Scientist: How does a small binder hold a surface that mixes exposed backbone, charged side chains and greasy patches? The target is an SsgA family sporulation and cell division regulator from Thermobifida, and the design is a 68-residue minibinder.

Target: MSGNPVPAAALVAAVPVLAPVGRTERGRVSSATVPPGRALPDKVVVDFGWRSADAHLDLEITVRCWEAEAPPQERWLRAFCTERDIMQRCTVGAADWAAPAPAPDAAWSTRSLTVDGTARPFTVLTTGHSWVAAAVLDADWVVRLFAPAEPTGLTALRRVTDPDDLRPLLGRG

Starting binder: SGKRKVVNVGGDTPEELRLKNLISDLFTQWRAVFLSDTAENKPEKLKSLVQQRDVAVQKLKAAEKRAQ

Co-folded model of the target and the binder:
Amino acid sequence: MSGNPVPAAALVAAVPVLAPVGRTERGRVSSATVPPGRALPDKVVVDFGWRSADAHLDLEITVRCWEAEAPPQERWLRAFCTERDIMQRCTVGAADWAAPAPAPDAAWSTRSLTVDGTARPFTVLTTGHSWVAAAVLDADWVVRLFAPAEPTGLTALRRVTDPDDLRPLLGRG
Amino acid sequence: SGKRKVVNVGGDTPEELRLKNLISDLFTQWRAVFLSDTAENKPEKLKSLVQQRDVAVQKLKAAEKRAQ
């Protein structure tokens, strides 16, 4: 029982999995997690290859359950982005191990991306090591995008609702 | 209470799944220490957790290669 793969139908029913529209290369679900005491995931991470004009990037898309009692929405989104950049800089050896902190070159902006046909404002953090974008999808869900550099040409995400579209992203490519 | 569990998303070997759970647990510990105002030996603990996570990530990459 332990270790059995989660079915594609269960994943798309439990979490609004998102994929970028356009210049994507083969994607892969890299993780799904189940909260304590629950049977179904409330977080899914999918990694895609993204073809920018002069670079190929790994584009990470995280969708997770939104907690309504959290701090004000913008401050929460900024914290969500900042955490990812701190972890990136620690991972690549660019952060101070003794005192990891927000990047001194952090630049904040807002960018509109279409999610399943609806324009949504994304809070964007840009540093020398990260491009991170986050948005609230609805009362229950948030999304965060991460790449080591801006994924030029990215304008839209679509929800993966058909298990047959998710199934090729499960397992080894 | 309990821990969040990384589940098999297809094609994970037992070693890969164990490493994914270890990496997730190390990140959770790192975050808890990072956010604590009162943790003893905070710089050493943060450094140790990051180093352990980096080792686990390299092991996962190797395990993924062997499975291909």

Colleague: Every structure and binding effect here is computed, not measured. The binder's opening loop pairs with the backbone of target Ala32 and Val34, while its first helix lies against target Ile86 and Met87. Each mutant alters the parent, meaning the best binder so far.

Scientist: Does changing Lys3 to Glu and Glu16 to Gln compromise binding?

Colleague: Yes, predicted binding is far worse. In the parent, loop residue Lys3 grazes target Pro36, and Glu16 on the first helix forms a salt bridge with target Arg172. Neutral Gln would forfeit that charge pair, but the mutant has no reliable pose to confirm a cause.

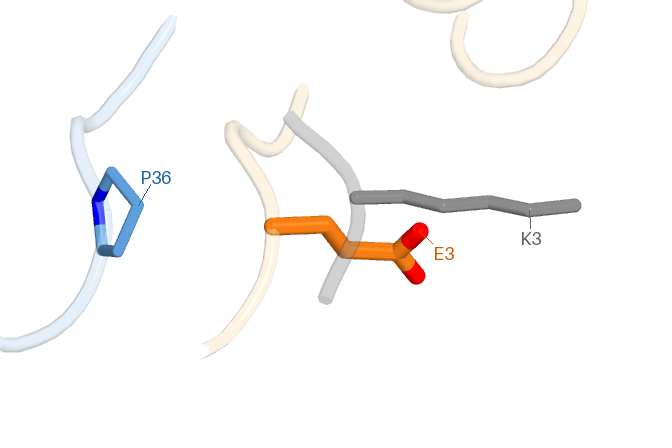
Lys3 to Glu near target Pro36, with the old side chain gray, the new one orange and target residues blue. Each close-up shows one of several predicted models, with close polar atoms joined by dashes; only those that persist from model to model count as bonds in the text.

Scientist: If Lys3 to Tyr and Phe34 to Glu were the only differences, would binding remain the same?

Colleague: No, it is predicted to decrease sharply, and the binder's placement becomes uncertain. Phe34, on the first helix, normally rests against target Ile86 and Pro100. A carboxylate probably suits that nonpolar patch poorly, though Tyr3 may contribute.

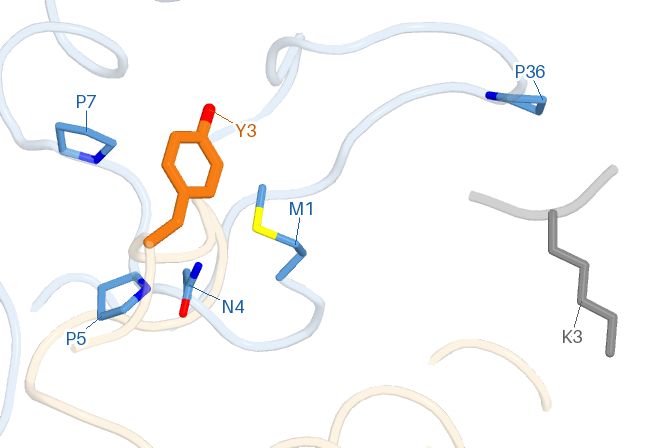
Lys3 to Tyr, overlaid on the parent's pose, with target residues including Pro5, Pro7 and Pro36.

Scientist: Does binding rise after Val9 to His and Asp54 to Glu?

Colleague: No, modelled binding falls steeply, with no dependable pose. Loop residue Val9 contacts target Val29 and bonds backbone to backbone with target Gly171, so a larger, polar His may fit badly. Asp54, on the second helix, has no lasting contact in this parent.

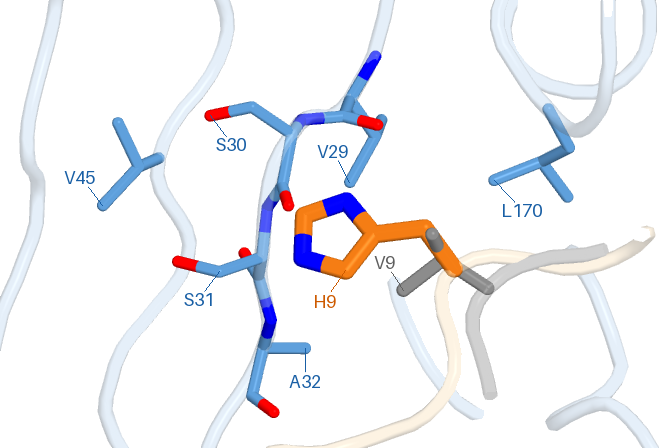
Val9 to His, overlaid on the parent's pose, with target residues including Val29, Ser31 and Ala32.

Scientist: Briefly, what is the expected effect of Val7 to Leu with Pro43 to Met?

Colleague: Essentially none is expected, so the parent stays. In the loop, Leu7 keeps valine's contacts with target Val6 and Ala32 and adds target Val34 and Pro41. On the second helix, Pro43 skims target Ala98, whereas Met43 meets target Pro100, which binder Trp30 leaves. Extra contacts need not mean a better design.

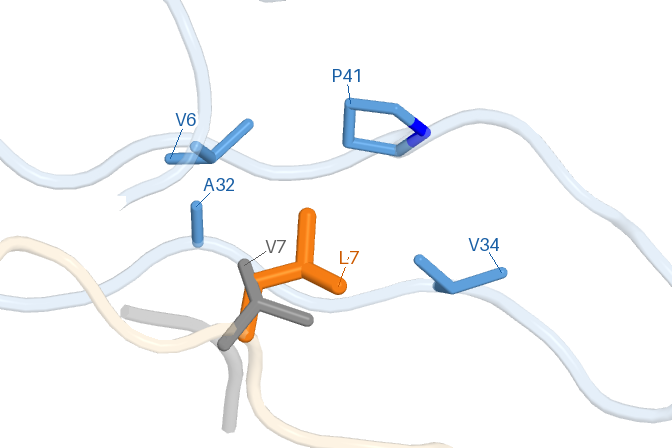
Val7 to Leu with target Val6, Ala32, Val34 and Pro41.

Scientist: What's the verdict on Lys20 to Met with Phe34 to Val?

Colleague: Unfavorable, with weaker predicted binding. Val34 retains target Pro100 but loses target Ile86, and binder Val9 loses its backbone bond. Neither residue at position 20, on the first helix, engages the target steadily, so the missing reach of Phe is the likelier cause.

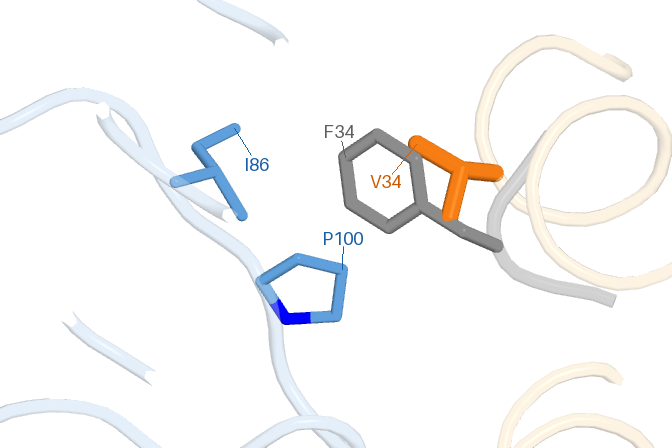
Phe34 to Val with target Ile86 and Pro100.

Scientist: Do Asp12 to Glu and Ser24 to Glu compromise binding?

Colleague: No, they are a predicted improvement, and both carry forward. Ser24 on the first helix has no steady partner, but Glu24 contacts target Thr33 and forms a salt bridge with target Lys43. In the loop, Glu12 brushes target Arg172, as Asp does, and also target Ser30. The new charge pair plausibly helps, although the pose shifts too, bringing binder Trp30 against target Thr82 and breaking loop hydrogen bonds to target Gly171 and Arg172.

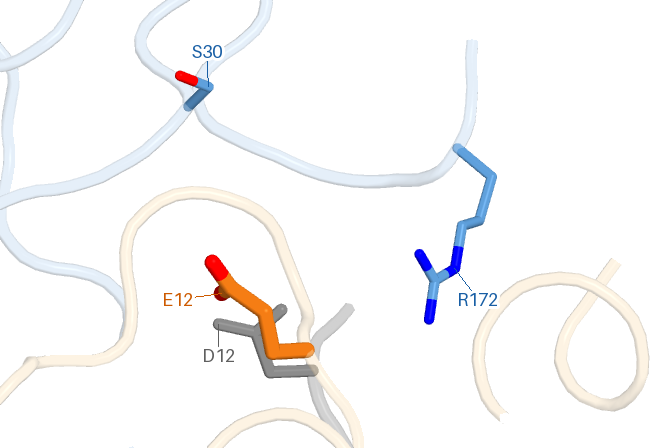
Asp12 to Glu near target Ser30 and Arg172, with the old binder overlaid on the new pose.

Scientist: With only Arg4 to Leu and Lys5 to Glu, would binding stay the same?

Colleague: No, computed binding drops greatly. Both sit in the opening loop. Leu4 touches target Thr33 but loses arginine's hydrogen bond to it and the salt bridge with target Asp42. Glu5 preserves the backbone bond to target Val34, so the losses at position 4 look more important, though the charge reversal could matter.

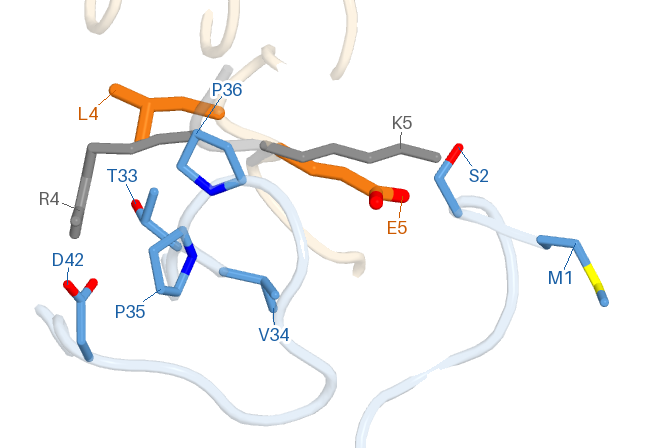
Arg4 to Leu and Lys5 to Glu with target residues including Thr33, Val34 and Asp42.

Scientist: Tell me whether binding rises after Lys3 to Ile and Asn8 to Ile.

Colleague: No, the prediction stays about flat, and neither is kept. Position 3 remains peripheral. In the same loop, Ile8 trades asparagine's hydrogen bond to target Gly3 for nonpolar contact, keeping target Pro5 and the backbone bond to target Val6. That side-chain hydrogen bond seems replaceable.

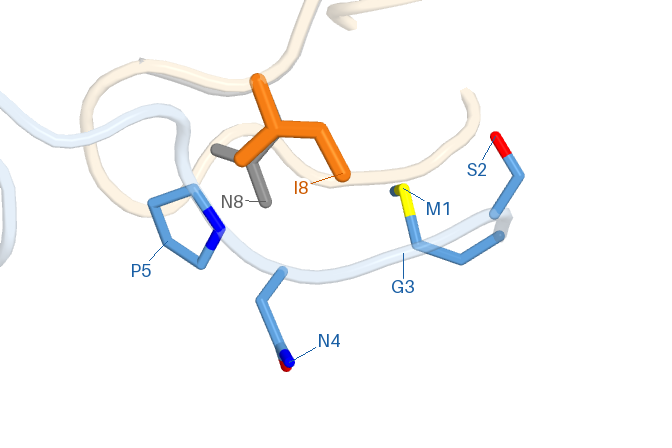
Asn8 to Ile with target Met1 through Pro5.

Scientist: What should I expect from Arg4 to Lys with Arg31 to Glu?

Colleague: They are expected to diminish binding greatly. Lys4 remains positive yet loses the bonds to target Thr33 and Asp42. On the first helix, Arg31 pairs with target Glu67 and Glu83. In a shifted pose, Glu31 pairs with target Arg64 instead but sits close to the negative target Glu83. Both lost pairing and repulsion may count.

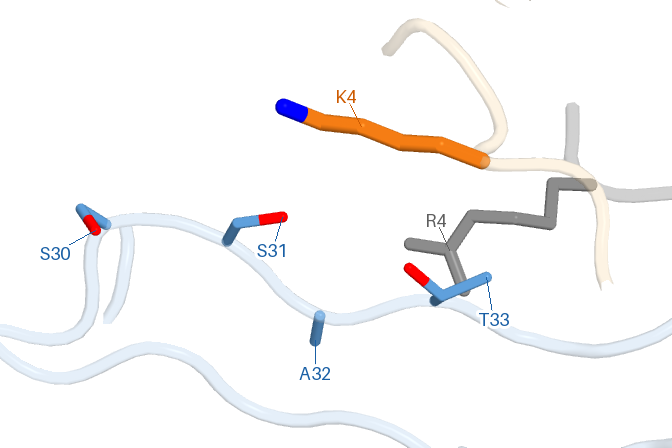
Arg4 to Lys near target Ser30 through Thr33, with the old binder overlaid on the new pose.

Scientist: What's the verdict on Gly11 to Thr and Gln51 to Trp?

Colleague: Unfavorable, as modelled binding weakens. Thr11 loses glycine's faint contacts with target Pro5, Leu169 and Arg172, and binder Glu24 leaves target Thr33. On the second helix, Trp51 meets target Trp97 just as Gln does. The loop may need glycine's flexibility, but the contacts give no clear explanation.

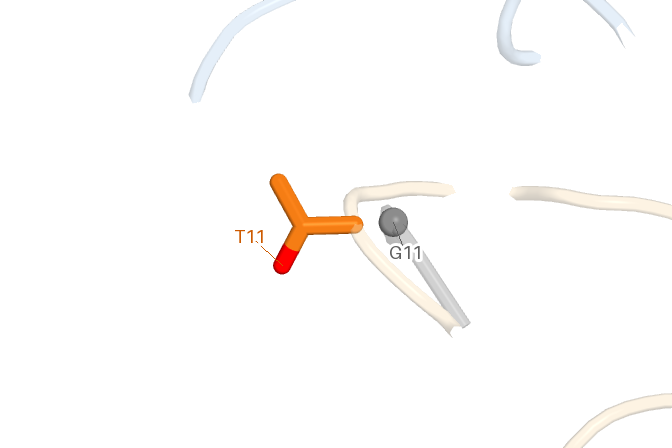
Gly11 to Thr, with no target residue near enough to draw.

Scientist: Does Val7 to Ala with Ala67 to Pro compromise binding?

Colleague: Yes, it is predicted to. Ala7 holds on to target Ala32 but loses target Val6 and Val34, suggesting it is too short where Val and Leu both fit. Pro67 loses a glancing contact with target Arg172 and might disturb the second helix's end.

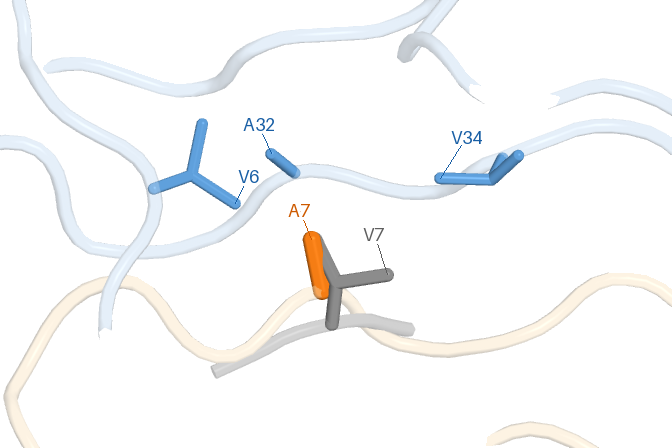
Val7 to Ala with target Val6, Ala32 and Val34.

Scientist: Would binding be unchanged with just Arg4 to Asn and Gly10 to Leu?

Colleague: No, it is predicted to decrease. Asn4 only skims target Thr33 through Pro36, without arginine's hydrogen bond or salt bridge. Leu10, like Gly, makes only light contacts, while its loop neighbours Val7 and Val9 lose target Val34 and Ser31 respectively. Either substitution could unsettle the loop.

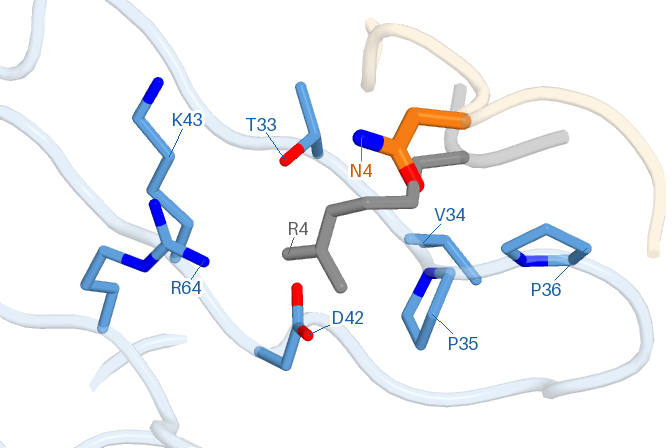
Arg4 to Asn with target residues including Thr33, Pro35 and Asp42.

Scientist: Does binding rise after Arg53 to Ile and Asp54 to Phe?

Colleague: Yes, predicted binding rises greatly, and this mutant becomes the parent. On the second helix, Asp54 lies against target Cys90, while Phe54 reaches target Trp97 as well. Ile53 grazes target Cys90, where Arg has no steady contact, and binder Val57 gains target Met87 and Thr91. Replacing two charges beside this largely nonpolar patch probably lets the helix settle better.

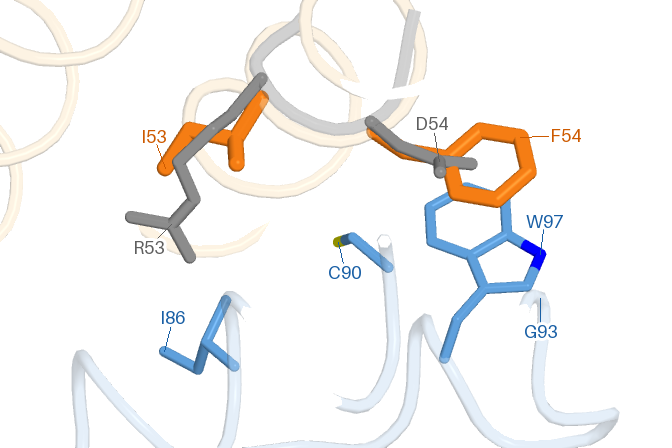
Arg53 to Ile and Asp54 to Phe with target Ile86, Cys90, Gly93 and Trp97.

Scientist: In short, what is the expected effect of Gln51 to Lys and Phe54 to Ala?

Colleague: No real change is expected, so the parent stands. Lys51 loses glutamine's contact with target Trp97, but Ala54 still meets target Cys90 and Trp97. The aromatic ring thus seems dispensable. The preceding gain may owe more to removing Asp54 or introducing Ile53, though neither is tested alone.

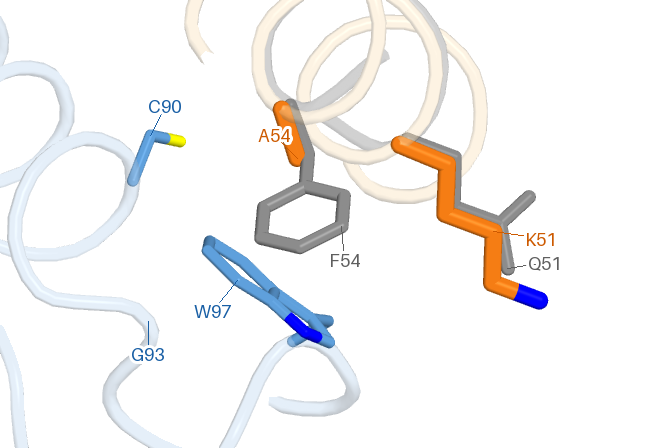
Gln51 to Lys and Phe54 to Ala with target Cys90, Gly93 and Trp97.

Scientist: And the verdict on Ile53 to Pro with Ala67 to Val?

Colleague: Unfavorable, with much weaker predicted binding. Pro53 loses the light touch on target Cys90, and binder Val57 leaves target Met87. Val67 brushes target Arg172 much as Ala does. Proline cannot donate a backbone hydrogen bond, so it probably distorts the middle of this helix.

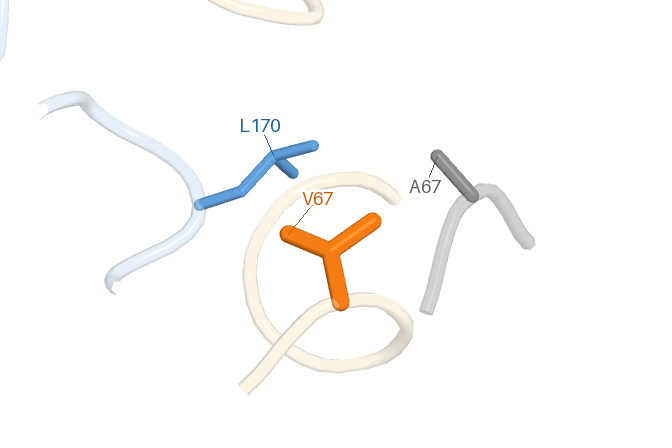
Ala67 to Val near target Leu170, with the old binder overlaid on the new pose.

Scientist: Which design is best overall?

Colleague: The one carrying Asp12 to Glu, Ser24 to Glu, Arg53 to Ile and Asp54 to Phe. It is predicted to bind far better than the start, with a confidently modelled interface.

Final binder: SGKRKVVNVGGETPEELRLKNLIEDLFTQWRAVFLSDTAENKPEKLKSLVQQIFVAVQKLKAAEKRAQ

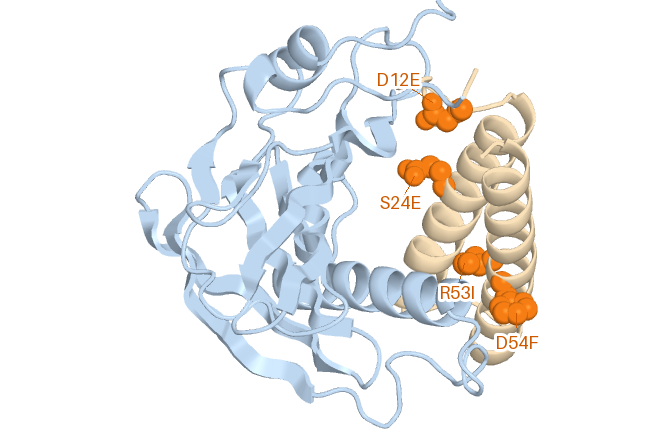
The final complex, with the target pale blue, the binder pale orange and side chains that differ from the start as orange spheres.

Scientist: So what does this target want from a binder?

Colleague: Since substitutions come in pairs, individual preferences are inferences. The predictions favor a loop that pairs with the backbone of target Val6, Ala32 and Val34, with Val or Leu at binder position 7 and Val at 9. They also favor complementary charges: binder Arg4, Glu16, Glu24 and Arg31 facing target Asp42, Arg172, Lys43 and Glu83, respectively.

On the first helix, aromatic Phe27, Trp30 and Phe34 cover the target's helical face from Ala79 to Met87. On the second, Val50, Phe54 and Val57 cover the patch around target Cys90 and Trp97, with Ile53 alongside and Ala apparently sufficient at 54. The predictions disfavor mutants that break those salt bridges, even with Lys at 4, shrink positions 7 or 34, put an acid at 31 or 34, replace the loop glycines at 10 and 11, or place proline mid-helix.